Target, an immunity repressor: MDDYGKRFGDAVAAELRAQRARKRITFDALAAQTGLAKTTVLNYLNGHRDIPMPAFFDLCRALDVSPRAIFLAAQDAIEDQ

Starting minibinder, 89 residues: SEEEEAEEAIEEAERKMREAIELAKKVKGDASEAKRIIRAAQGAFEFHFPGEGSEEEVEEVPPEHVKRAARIISSMLSSAIQMLEKALQ

The site is a largely helical surface of the target. Its hydrophobic middle includes F8, M53, F56, F57, F71 and L72, with charged residues such as D50, R68, D76 and E79 around it. The binder meets it with helix 2, helix 3 and the loop between them.

All structures and changes in binding here come from computation, not measurement. Each round mutates the template, the best design so far, and is judged against it.

## Round 1: position 68

The first mutation is R to N at position 68, in helix 3, where the binder's arginine packs on target F57. It is predicted to diminish binding. Asparagine still reaches F57, so no lost contact explains the drop, though a shorter side chain may cover the ring less well. The template keeps its arginine.

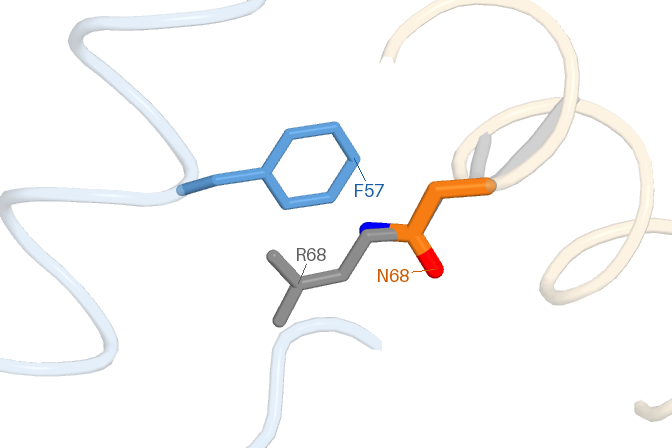
R to N at binder position 68 beside target F57, with the old side chain gray, the new one orange and target residues blue. Throughout, dashed lines are the polar contacts of just the one model drawn; the text goes by what most predictions agree on, which may be fewer bonds.

## Round 2: position 37

In helix 2, binder I37 only grazes target L72. With I to L at position 37, the design scores below the template. Leucine does pack on L72, so the contacts leave the decline unexplained: a closer touch need not mean a better fit. Isoleucine stays.

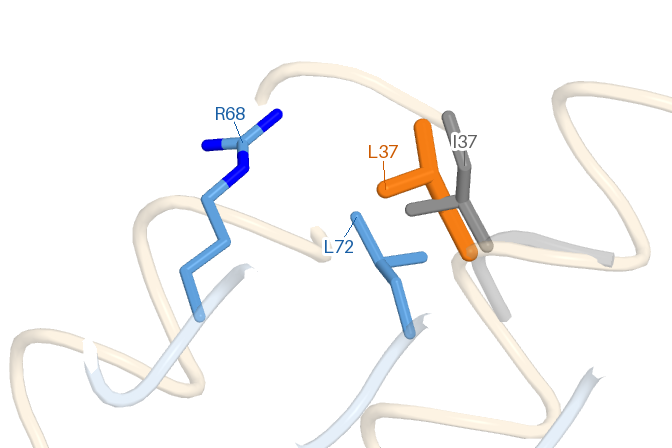
I to L at binder position 37, with target R68 and L72.

## Round 3: position 48

Next comes H to F at position 48, in helix 2, where histidine lies against target M53, F56, F57 and F71. The mutation is computed to be favorable. Phenylalanine keeps the same partners, and a nonpolar ring probably suits them better than one whose nitrogens need hydrogen bonds. The gain comes even though binder M76 loses target L72 and binder E56 approaches the like charge of target D50. F48 joins the template.

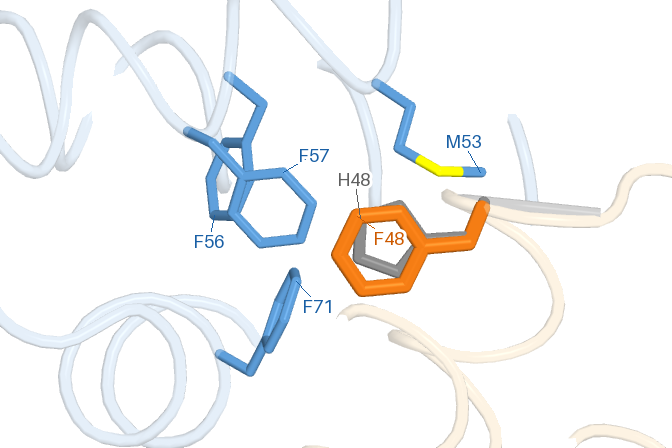
H to F at binder position 48, with target M53, F56, F57 and F71.

## Round 4: positions 40 and 56

This round combines A to L at position 40 with E to A at position 56. Binder A40, in helix 2, packs on target L72 and Q75, while E56, in the loop, lies near target D50. The pair scores far below the template.

Leucine adds target F8 and F71 to its partners, and A56 makes no lasting contact. Elsewhere, binder R36 gains polar contacts, but M76 loses target F71 and S79 loses its hydrogen bond to target R68. The bulkier leucine may shift how the helices sit, although the two mutations cannot be separated here. Neither is kept.

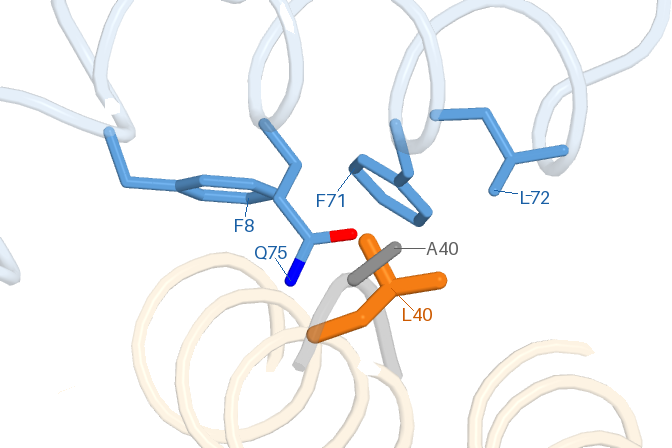
A to L at binder position 40, with target F8, F71, L72 and Q75.

## Round 5: position 47

Binder F47, in helix 2, rests on target F8, V12, F56 and F71. Changing F to H at position 47 leaves predicted binding about the same. Histidine packs on target G5 and G9 instead and hydrogen-bonds to the G5 backbone, while binder A44 picks up target F8. These contacts may offset the lost hydrophobic packing. The template is unchanged.

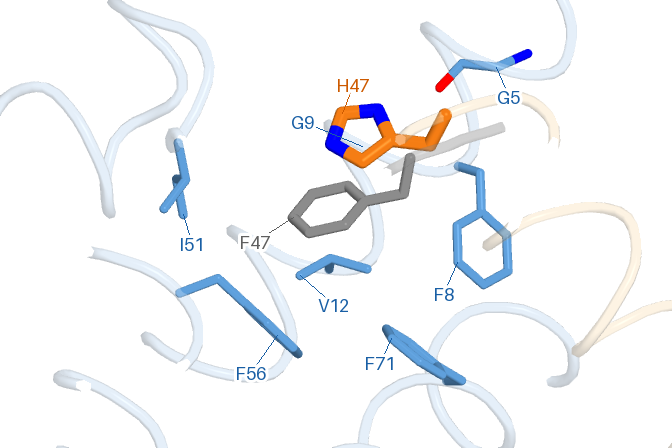
F to H at binder position 47, with target G5, F8, G9, V12, I51, F56 and F71.

## Round 6: positions 61 and 69

The mutations are V to N at position 61, in the loop, and A to M at position 69, in helix 3. Both original residues pack on target M53. Together they are predicted to boost binding.

N61 keeps that packing and adds a hydrogen bond to the M53 backbone. M69 extends beyond M53 to target F56, F57 and F71, as suits a long, flexible, nonpolar side chain. In helix 2, binder A40 gains target F71 and A44 gains F8, while F47 leaves F8, V12 and F56 and picks up G5. The hydrogen bond, the fuller packing or both could be responsible, and both mutations enter the template.

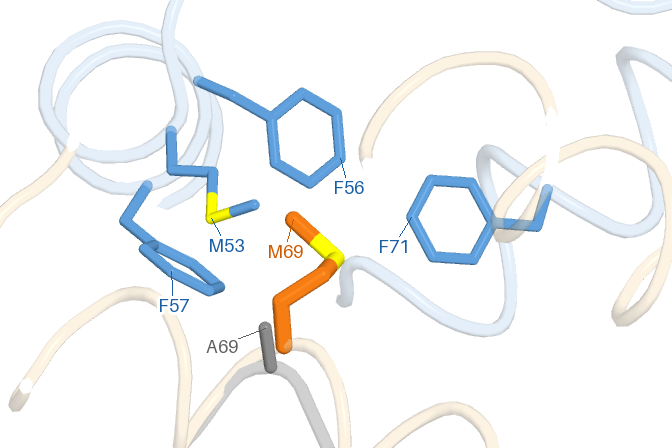
A to M at binder position 69, with target M53, F56, F57 and F71.

## Round 7: position 68

Binder R68, still against target F57, is the subject of R to E at position 68. The result scores level with the template. Glutamate also packs on F57, so positive charge seems unnecessary. Side-chain length may matter more, since glutamate is longer than the asparagine of round 1, though that round used a different template. Arginine remains.

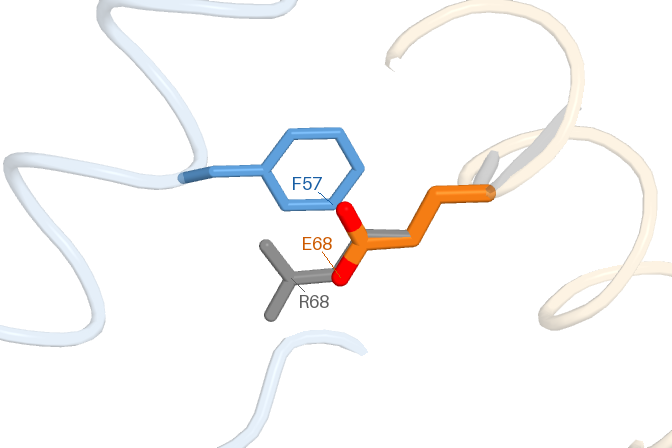
R to E at binder position 68, with target F57.

## Round 8: position 40

Binder A40 now packs on target F71, L72 and Q75. The mutation A to K at position 40 is computed to be strongly unfavorable. Lysine forms a salt bridge with target D76 and a backbone hydrogen bond with Q75, but gives up F71 and L72. Binder R36 and M76 also lose L72, and R39 loses its hydrogen bond to target Y4. The new salt bridge apparently cannot pay for disturbing a close fit, and alanine stays.

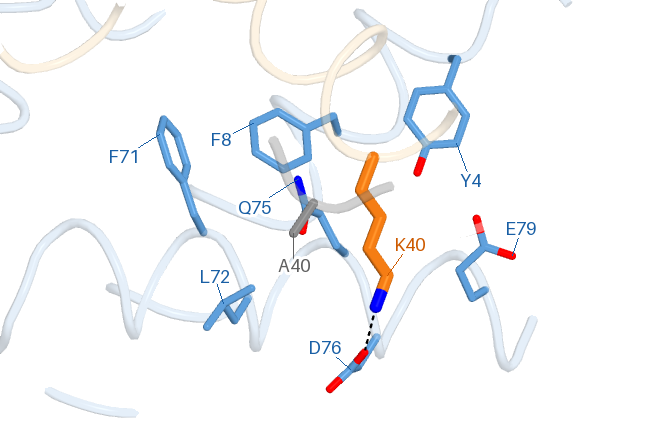
A to K at binder position 40, with target Y4, F8, F71, L72, Q75, D76 and E79.

## Round 9: position 40

The same alanine, set against target F71, L72 and Q75, undergoes A to E at position 40. Predicted binding falls sharply, and the complex cannot be modelled reliably enough to read new contacts. Negative charge near target D76 may hurt, but size is what glutamate, lysine and leucine share, which suggests there is little room here. The mutation is dropped.

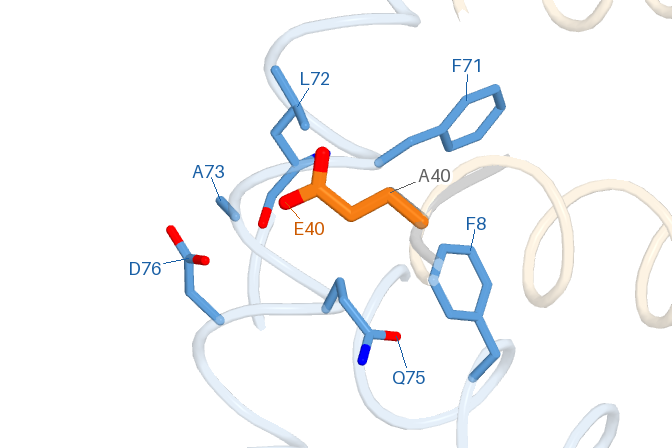
A to E at binder position 40, laid onto the earlier design's pose, with target F8, F71, L72, A73, Q75 and D76.

## Round 10: positions 46 and 66

Here E to K at position 46 accompanies V to I at position 66. Binder E46, in helix 2, brushes target Y4 and G5, and V66, in helix 3, packs on target M53. The pair is computed to be neutral. K46 forms a salt bridge with target D2, and I66 stays on M53. An exposed salt bridge often adds little, because water already satisfies both charges, and that may apply here. Neither mutation is adopted.

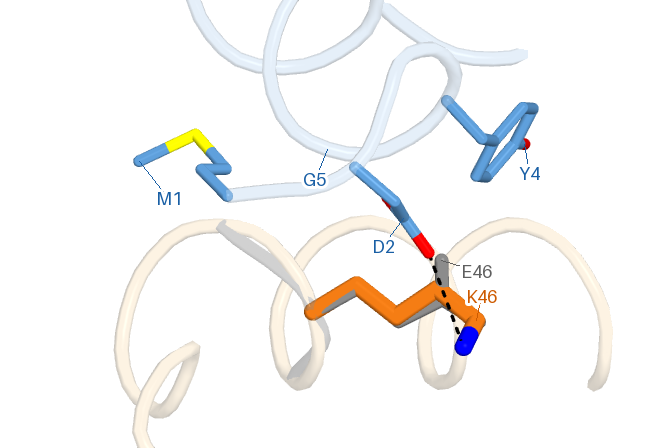
E to K at binder position 46, with target M1, D2, Y4 and G5.

## Round 11: position 47

In the current template, binder F47 lies on target G5, G9 and D50. With F to M at position 47, predicted binding hardly moves. Methionine packs on target F8, G9 and V12, while binder A44 loses F8, so one contact may simply replace another. F47 is retained.

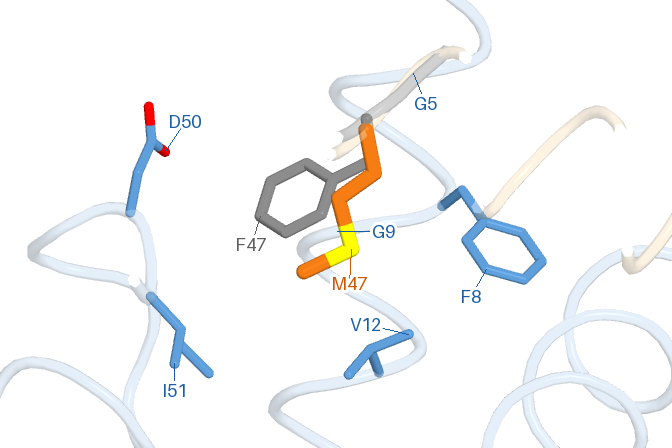
F to M at binder position 47, with target G5, F8, G9, V12, D50 and I51.

## Round 12: positions 36 and 66

This round pairs R to Y at position 36 with V to L at position 66. Binder R36, in helix 2, packs on target L72 and forms a salt bridge with D76, while V66 touches target M53. The combination is predicted to diminish binding greatly, and no trustworthy arrangement of the complex emerges. Tyrosine cannot supply the salt bridge, a plausible cause, but leucine may also fit poorly beside M53. Both mutations are discarded.

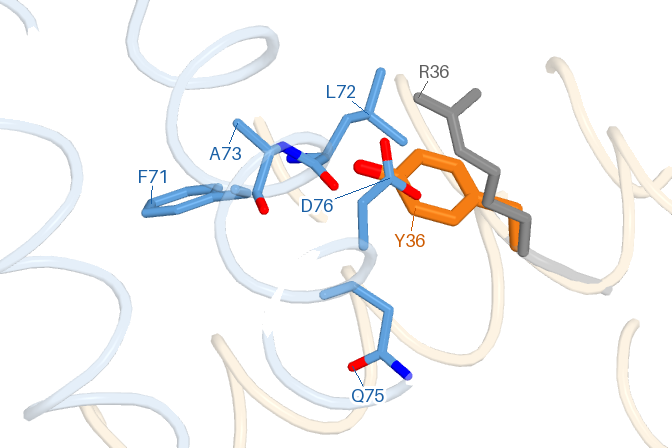
R to Y at binder position 36, laid onto the earlier design's pose, with target F71, L72, A73, Q75 and D76.

## Round 13: positions 42 and 72

Binder Q42, in helix 2, skims target Y4, and I72, in helix 3, packs on target F57 and P67. The mutations, Q to S at position 42 and I to F at position 72, together score about even with the template. Serine remains peripheral. Phenylalanine keeps target P67 and trades F57 for R68 and F71, while binder H65 loses target M53 and F57. Gains and losses seem to balance, and the template stands.

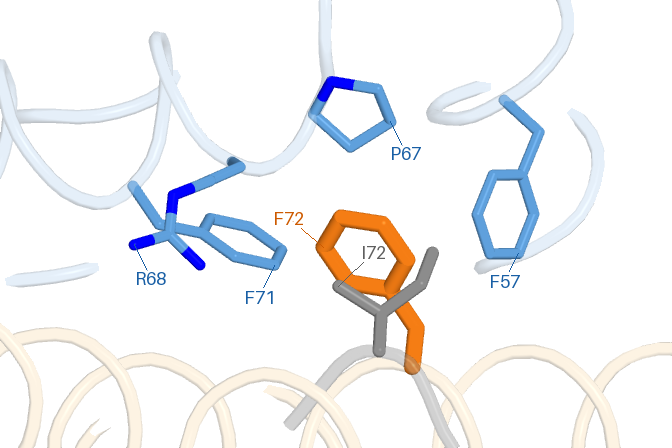
I to F at binder position 72, with target F57, P67, R68 and F71.

## Round 14: position 75

Binder S75, in helix 3, has only a glancing contact with target R68. Making S to N at position 75 has no clear effect on predicted binding. Asparagine is just as marginal, probably too far from the target to matter. Serine is kept.

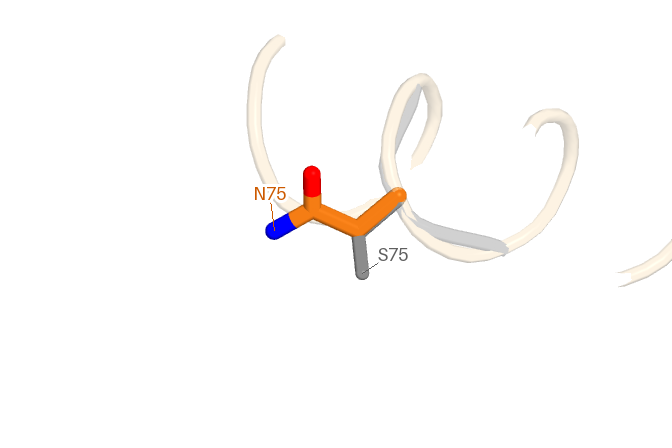
S to N at binder position 75, with no target residue close enough to be drawn.

## Round 15: position 62

The mutation P to T at position 62 replaces a loop proline that packs on target P54. The variant scores much like the template. Threonine holds no steady contact, but binder V58 and E60 now reach target P52, and E60 also meets P54. The loop appears able to compensate. Proline stays.

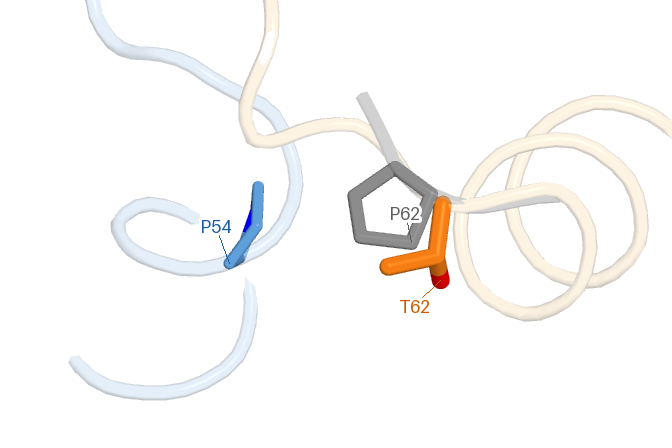
P to T at binder position 62, with target P54.

## Round 16: position 47

With F to S at position 47, the binder ring that lies on target G5, G9 and D50 gives way to a small polar group. Predicted binding is essentially unchanged. Serine packs on target G5 and F8 and, like histidine earlier, hydrogen-bonds to the G5 backbone. This position seems to accept either nonpolar packing or a polar contact. The template keeps F47.

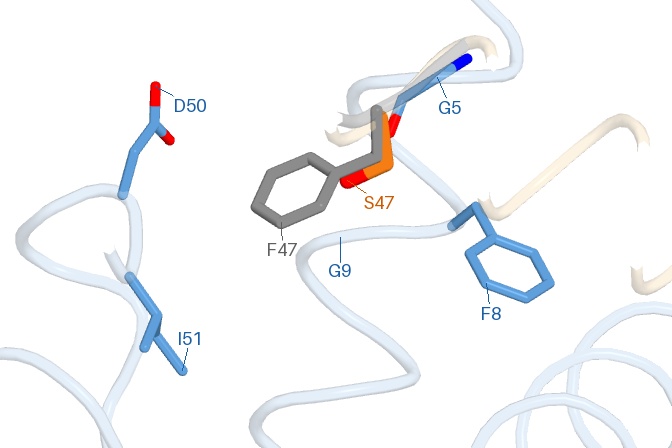
F to S at binder position 47, with target G5, F8, G9, D50 and I51.

## Round 17: position 39

Binder R39, in helix 2, makes a backbone hydrogen bond with target Y4, packs on Q75 and forms a salt bridge with E79. The mutation R to K at position 39 is computed to make little difference. Lysine preserves all these interactions, so either long, positive side chain appears to serve. Arginine is retained.

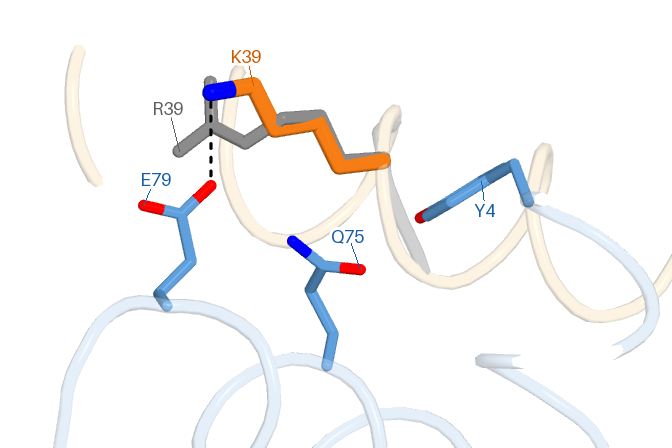
R to K at binder position 39, with target Y4, Q75 and E79.

## What the predictions favor

The best design is the template from round 6: SEEEEAEEAIEEAERKMREAIELAKKVKGDASEAKRIIRAAQGAFEFFFPGEGSEEEVEENPPEHVKRMARIISSMLSSAIQMLEKALQ

It carries H to F at position 48, V to N at position 61 and A to M at position 69. It scores far above the starting design, and its interface is modelled with confidence.

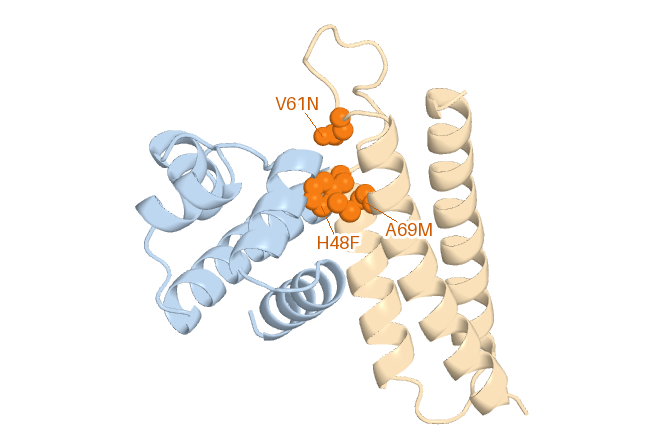
The whole final complex, with the target pale blue, the binder pale orange and side chains that differ from the start as orange spheres.

The predictions favor nonpolar packing on target M53, F56, F57 and F71. Binder F48 is the clearest case, since it helps alone. M69 on the same patch and N61 at the M53 backbone are supported as a pair. Binder I72 and M76 extend the hydrophobic face toward target P67 and L72.

Against target F71, L72 and Q75, the predictions favor a small alanine at binder position 40. Nearby, the best design keeps positive residues at 36 and 39, facing target D76 and E79, and lysine does as well as arginine at 39. Position 68 accepts arginine or glutamate, position 47 tolerates varied chemistry, and the substitutions tried at 62 and 75 matter little.

The predictions argue against large or charged residues at 40, leucine at 37, asparagine at 68, and tyrosine at 36 combined with leucine at 66. They also warn against adding a contact or salt bridge at the expense of the close hydrophobic fit.